# A nanobody against the helices and strand edge of a DUF5655 domain

An exposed strand edge offers backbone hydrogen bonds, nonpolar helix faces offer surface to bury, and nearby charges need either water or a partner. This site on a DUF5655 domain-containing protein from Saprospirales presented all of these demands at close quarters. Every structure here was modelled, and every judgement of binding came from computation rather than experiment.

Target sequence: MCSDRTIDDIFAGKPDNLLLAFDALLTAVMPWEPQTVGAAVHAIVFTNRNAWLVVKPMSKVLDLKFYYDKPLQSPYLHKVGPMYGKKYPHHIRIASEEDLNDDIVDLLRWGFDFGLR

Starting nanobody: DVQLVESGGGLVNPGGSLRLSCAASGRTDSIISFGWFRQAPGKEREFVVAIVEGLIFFDAVSLEGRFTISRDNAKNTVYLQINSLRPEDTAVYYCASSRGTRPALVSRASYYDYWGQGTLVTVSS

Predicted complex (target, then binder):
Amino acid sequence: MCSDRTIDDIFAGKPDNLLLAFDALLTAVMPWEPQTVGAAVHAIVFTNRNAWLVVKPMSKVLDLKFYYDKPLQSPYLHKVGPMYGKKYPHHIRIASEEDLNDDIVDLLRWGFDFGLR
Amino acid sequence: DVQLVESGGGLVNPGGSLRLSCAASGRTDSIISFGWFRQAPGKEREFVVAIVEGLIFFDAVSLEGRFTISRDNAKNTVYLQINSLRPEDTAVYYCASSRGTRPALVSRASYYDYWGQGTLVTVSS
């Protein structure tokens, strides 16, 4: 049973490149205000007015889940899940810091702005 | 060099509140992050909350709206407000600071360069 009380606990047993990818993600989005970052049971949650981004380290990738009120189209989306409430979960998967690019950051910005609504 | 001095600990009843202070002195212009850790008797030191520039990182389970961190840059002081105190909050609380540039490491004690002496919070059971 893993301890999910800190960022390190959530990344325990995962490949080192995922923590580097997470560090790159943090660096890209941390200037966006207001928000806080908190560790949950098995994911890291970014909250502005709402929980706008959920980051889950998996065995080989980071899963980045954000929300929007329409299903967006992009080659960087791993999937768009079914509507829940008035929003759709969108998933991006990255394995390394090199996978993070301006197009992905632009998608995340839509999720951040939606979270402020 | 940076010196950190915590204050504000004490004995409180369950449901009470405390505000801990951490005053930084010395070469404070190099500080990127402040963190609060705690160590209960017989337990390992654990991460509570940090502030990296303006971004707050917390353990969501430990901070179910009970912990608030704030920073007064003019006084080089960071505060930890602890509300709705519970017996399991009994611990020595440590302030720490870091010049580190990798925010993903904020929950690690080894990320922090300087530490205060600690201040004891005791919540009666």

Residues are numbered sequentially along each chain, without an antibody numbering scheme. Replacements were always in the binder.

At the start, the binder's CDR2 paired with the target's strand at Val37 and Ala39, while CDR3 lay against the helix bearing Leu19, Asp23 and Leu26. This design was the first to serve as the current lead.

## The target's N-terminal edge

The first variant had isoleucine in place of Leu105 and glycine in place of Ser107, both in CDR3. It ranked worse. Ile105, like leucine, only grazed the target, while Gly107 gave up serine's contact with target Thr6. Removing that side chain may have loosened the fit.

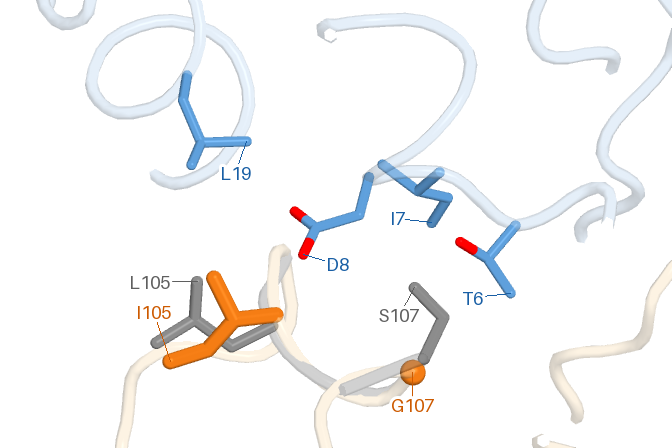
Ile105 and Gly107 near target Thr6, Ile7, Asp8 and Leu19, with old side chains gray, new ones orange and target residues blue. These views use one predicted model apiece and draw its polar contacts as dashes; some don't hold up in repeat predictions, and the text doesn't count them.

Lysine in place of Asp59 in CDR2, with aspartate in place of Val106 in CDR3, brought a large predicted loss. Asp59 had rested against target Arg5, which lysine hardly reached, and Asp106 lost valine's faint contact with target Ile7. The salt bridge from binder Glu46 to Arg5 and the backbone bonds to target Ala39 also disappeared. A positive charge beside Arg5 was one plausible cause.

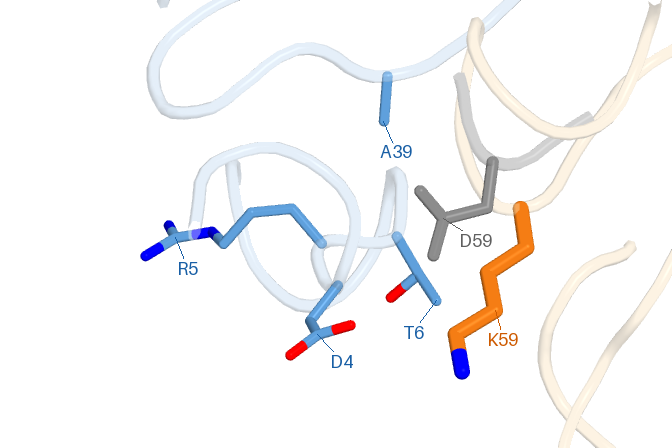
Lysine in place of Asp59, with target Asp4, Arg5, Thr6 and Ala39.

With leucine in place of both Val52 in CDR2 and Arg108 in CDR3, predicted binding was sharply reduced. Val52 had touched target Met30, and Arg108 had formed a salt bridge with target Asp8, which leucine cannot do. The complex could not be modelled reliably, leaving the new contacts unknown.

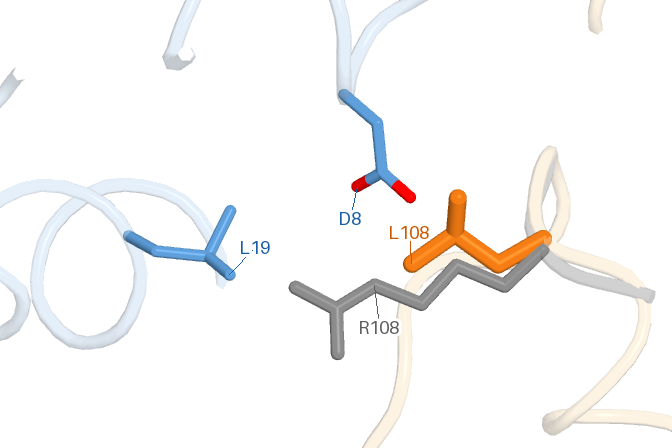
Leucine in place of Arg108, overlaid on the earlier pose near target Asp8 and Leu19.

Leucine in place of Arg108 was next paired with isoleucine in place of Leu55 in CDR2. This variant ranked far worse, again without a dependable structure. Leu55 had covered target Met30, Gln35 and Val37. Its branching may have mattered, but the shared replacement cast suspicion on the missing arginine.

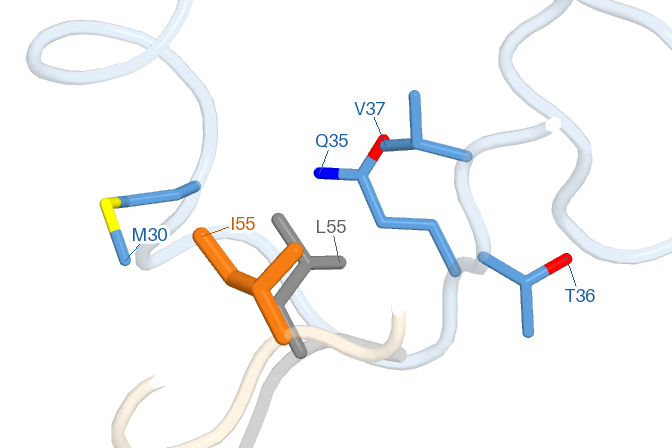
Isoleucine in place of Leu55, overlaid on the earlier pose beside target Met30, Gln35, Thr36 and Val37.

## The strand and the neighbouring helix

Alanine in place of Ile56 in CDR2 and phenylalanine in place of Leu105 gave a predicted gain. Position 56 bonded to target Val37 through its backbone, which alanine preserved. Phe105 settled against target Leu19, which leucine had only brushed, although binder Ala104 lost that contact. Binder Leu55 also reached target Thr36. The broader aromatic surface may have helped, though neither replacement was tested alone. Both were carried forward in the current lead.

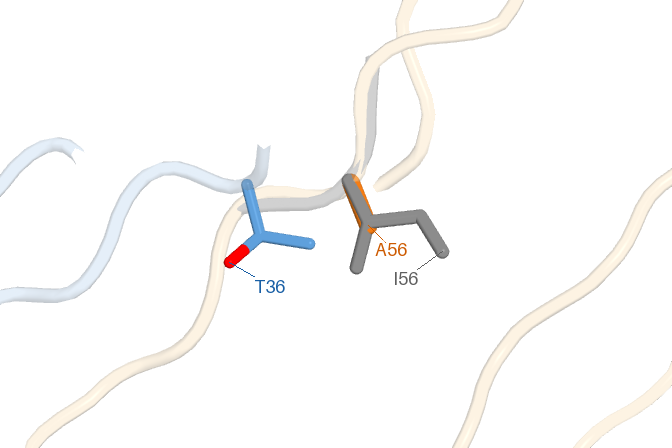
Alanine in place of Ile56, beside target Thr36.

Leucine in place of both Phe57 and Asp59 in CDR2 left predicted binding essentially unchanged. Phe57 had spanned target Ile7, Leu26 and Val37, whereas leucine met only Val37. Leu59 exchanged contact with target Arg5 for a backbone bond to Ala39, and binder Phe105 reached target Leu20. Gains and losses may have cancelled, and the current lead was kept.

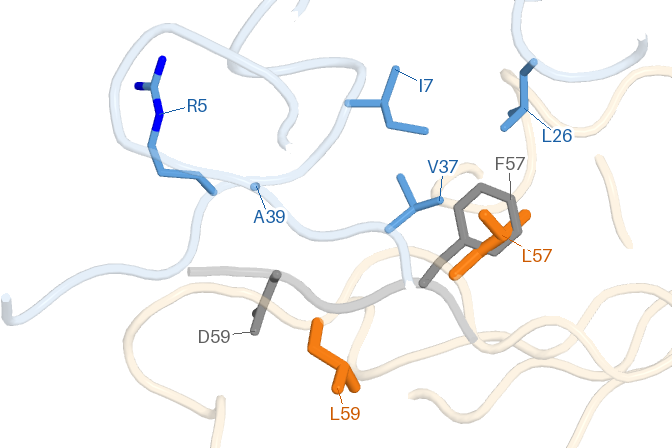
Leu57 and Leu59 with target Arg5, Ile7, Leu26, Val37 and Ala39.

A variant with valine in place of Ala104 and tyrosine in place of Ser107 ranked far worse. Val104 still touched target Phe22 and Asp23 but lost alanine's backbone hydrogen bond to Asp23. Tyr107 extended beyond target Thr6 to Ile7 and Ala39, while binder Phe47 left Thr6 and Phe105 left target Leu19. The added bulk seemed to displace existing contacts.

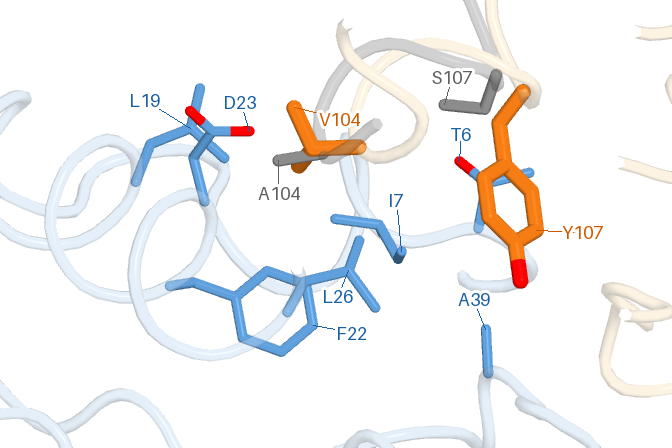
Val104 and Tyr107 among target Thr6, Ile7, Phe22, Asp23 and Ala39.

Serine in place of Phe57, with glutamine in place of Arg102 in CDR3, reduced predicted binding. Ser57 offered only a backbone bond to target Val37, and binder Phe58 took over the contacts with target Ile7 and Leu26, suggesting that CDR2 had shifted to cover the vacated patch. Gln102 stayed against target Asp23 but lacked arginine's salt bridge.

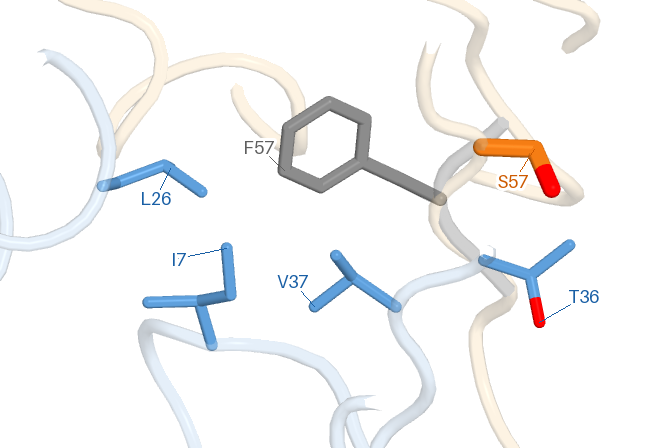
Serine in place of Phe57, with target Ile7, Leu26, Thr36 and Val37.

Glycine in place of Ala56 and tyrosine in place of Phe57 produced a large predicted loss. Gly56 kept the backbone bond to target Val37, and Tyr57 retained target Ile7 and Val37 but lost Leu26. These modest changes did not explain so large an effect, though a hydroxyl in a nonpolar patch or a more flexible backbone could have contributed.

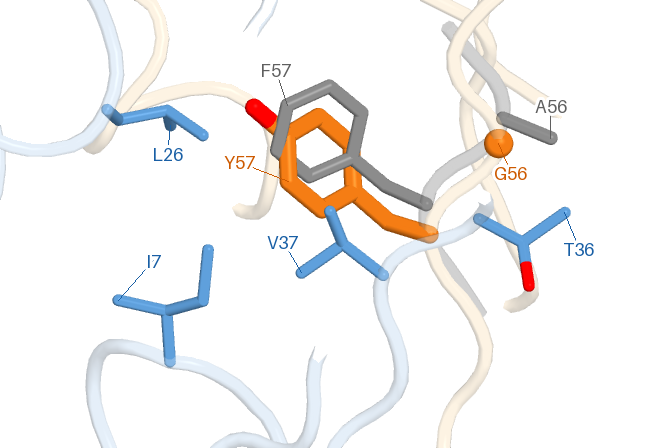
Gly56 and Tyr57 beside target Ile7, Leu26, Thr36 and Val37.

With glycine in place of Phe58 in CDR2 and histidine in place of Arg102, the design ranked better. Gly58 gave up the ring's contact with target Thr36 but kept the backbone bonds to Val37 and Ala39. His102 traded the salt bridge with target Asp23 for a hydrogen bond. Binder Asp59 now bonded to the backbone of target Arg5, despite approaching the like-charged Asp4. Neither the ring nor the salt bridge was evidently indispensable, though credit could not be divided. This variant became the current lead.

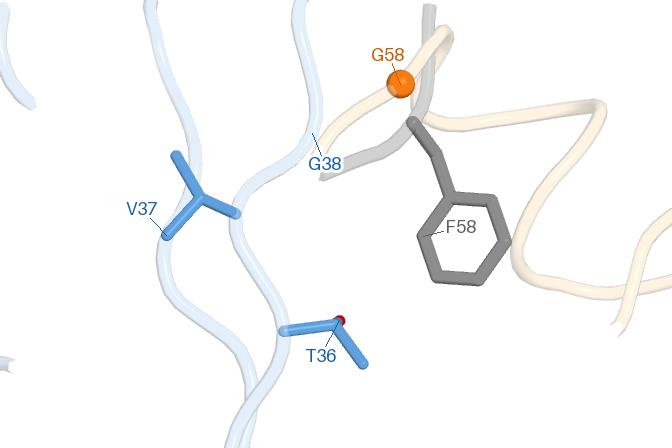
Glycine in place of Phe58, along target Thr36, Val37 and Gly38.

## The nonpolar patch and its polar border

Tryptophan in place of Phe57 and asparagine in place of His102 greatly reduced predicted binding. No trustworthy complex emerged. The larger ring may have overfilled the space among target Ile7, Leu26 and Val37, or asparagine may have missed histidine's bond to target Asp23.

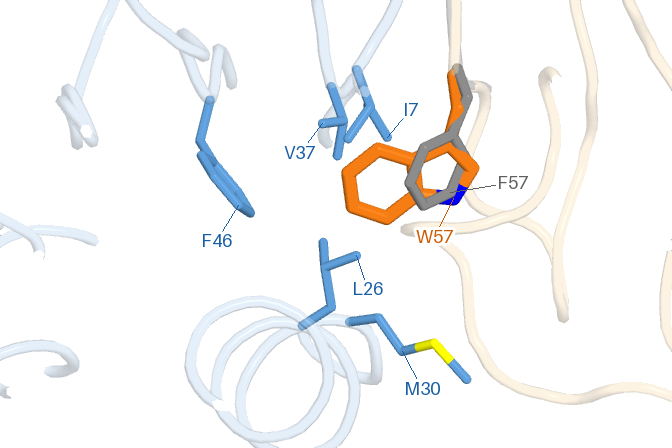
Tryptophan in place of Phe57, overlaid on the earlier pose among target Ile7, Leu26, Met30, Val37 and Phe46.

The variant with serine in place of Phe57 and arginine in place of Ser107 ranked far worse. Its placement was uncertain, but it had removed the ring covering the nonpolar patch and put a long cation where serine had met target Thr6, next to Arg5.

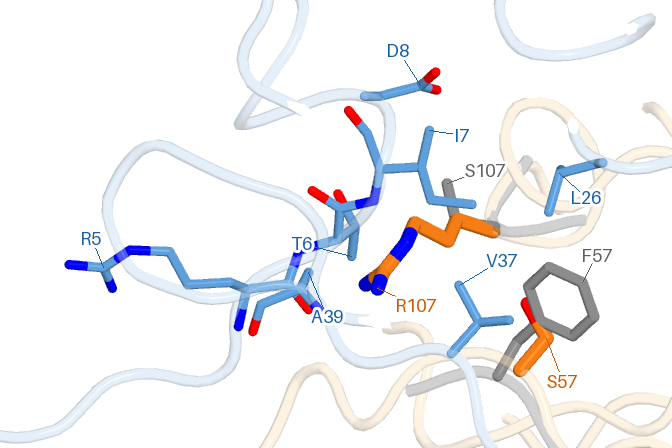
Ser57 and Arg107 overlaid on the earlier pose near target Arg5, Thr6, Ile7, Leu26 and Val37.

A large predicted loss followed leucine in place of Val106 and threonine in place of Arg108. Again no binding geometry could be trusted. Val106 had only skimmed target Ile7, so the likelier cause was the removal of arginine's charge from beside target Asp8.

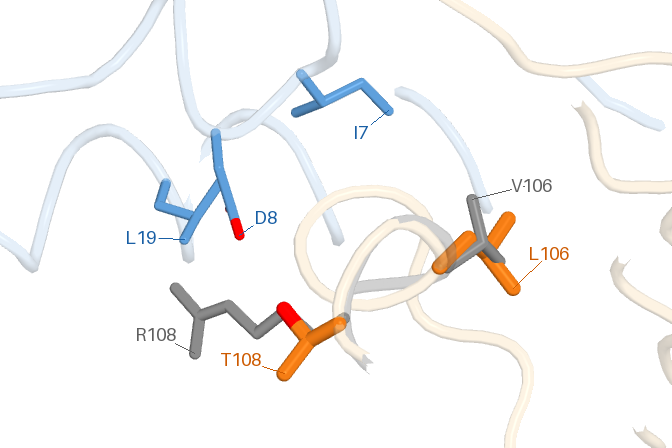
Leu106 and Thr108 overlaid on the earlier pose near target Ile7, Asp8 and Leu19.

Methionine in place of His102 and tryptophan in place of Pro103 in CDR3 ranked far worse. Met102 touched target Asp23 without histidine's hydrogen bond. Trp103 gained a backbone bond to Asp23 and kept target Met30, but exchanged Leu26 for Thr27. Losing proline's rigidity may have added to the cost.

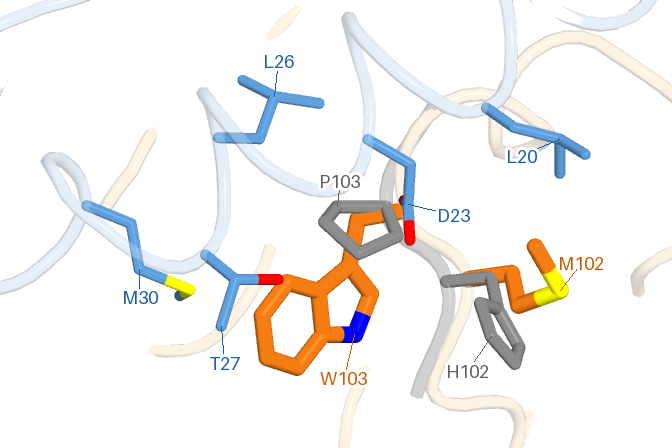
Met102 and Trp103 beside target Asp23, Leu26, Thr27 and Met30.

Predicted binding was much reduced by methionine in place of Ala104 and leucine in place of Phe105. Met104 lost target Phe22 and the backbone bond to Asp23, Leu105 slipped off target Leu19, and binder His102 left Asp23. As with valine, a larger residue at 104 seemed to unseat the loop.

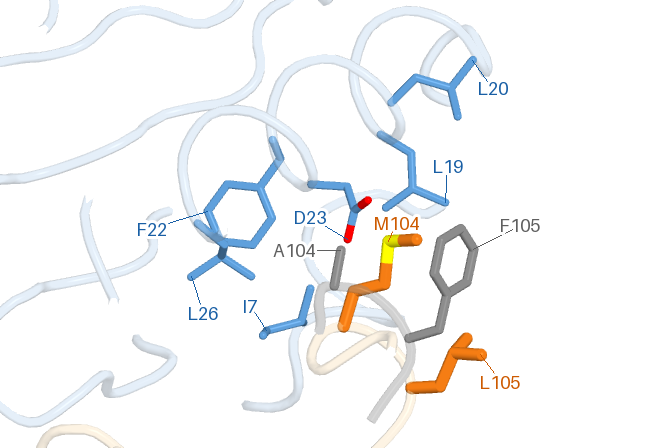
Met104 and Leu105 near target Leu19, Phe22, Asp23 and Leu26.

Glutamate in place of Leu55, with isoleucine in place of Phe57, gave a large predicted loss. Glu55 abandoned target Met30 and the strand and lay beside target Glu33, where repulsion was likely. Ile57 reached only target Val37. Leucine had been tolerated with the same reduced contact, which pointed tentatively to the glutamate.

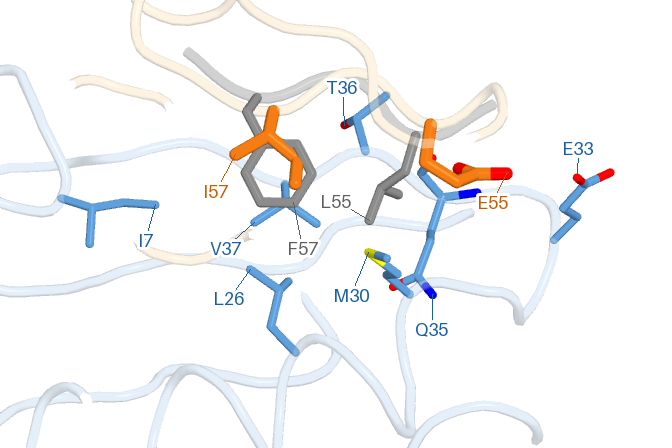
Glu55 and Ile57 with target Ile7, Leu26, Met30, Glu33 and Val37.

Aspartate in place of Phe57 and leucine in place of Ser107 ranked far worse, with no reliable model of the complex. A carboxylate would be costly to bury against target Ile7, Leu26 and Val37, and leucine may have crowded target Thr6.

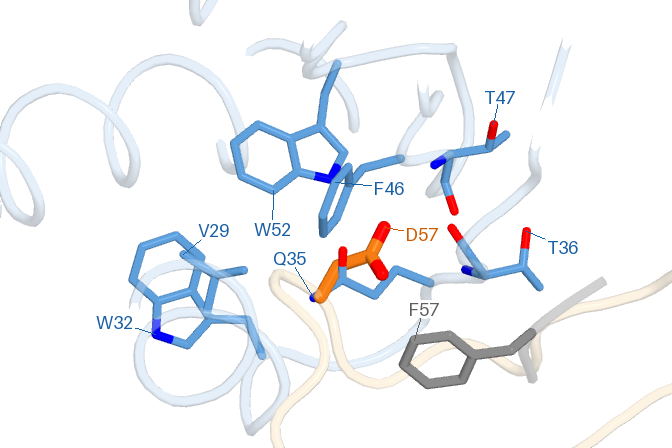
Aspartate in place of Phe57, overlaid on the earlier pose with target Val29, Trp32, Gln35, Thr36 and Phe46.

## The interface as a whole

The best design carried Ala56, Gly58, His102 and Phe105. It ranked far better than the start, and its interface was predicted with confidence.

Final nanobody: DVQLVESGGGLVNPGGSLRLSCAASGRTDSIISFGWFRQAPGKEREFVVAIVEGLAFGDAVSLEGRFTISRDNAKNTVYLQINSLRPEDTAVYYCASSRGTHPAFVSRASYYDYWGQGTLVTVSS

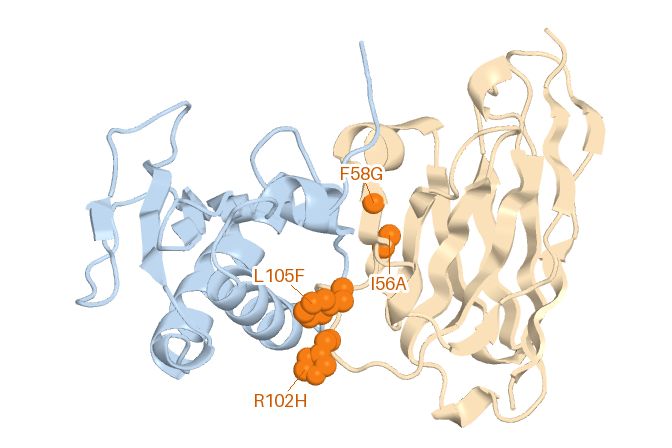
The final complex, with the target pale blue, the binder pale orange and side chains differing from the start as orange spheres.

Because replacements came in pairs, preferences at single positions remained inferences. The predictions favored backbone pairing with target Val37 and Ala39, for which binder Ala56 and Gly58 sufficed. Nonpolar side chains carried the adjoining surface: Leu55 on target Met30 and the strand, Phe57 across target Ile7, Leu26 and Val37, Pro103 on Leu26 and Met30, and Phe105 on Leu19. At 57, leucine was the only alternative seen without a predicted loss.

At the polar border, the predictions favored Arg108 opposite target Asp8, a hydrogen-bonding histidine at 102 beside target Asp23, and the small Ala104 and Ser107. They weighed against extra bulk at 104 or 107, glycine at 107, acidic residues at 55, 57 or 106, lysine at 59, and removal of the positive charge at 108.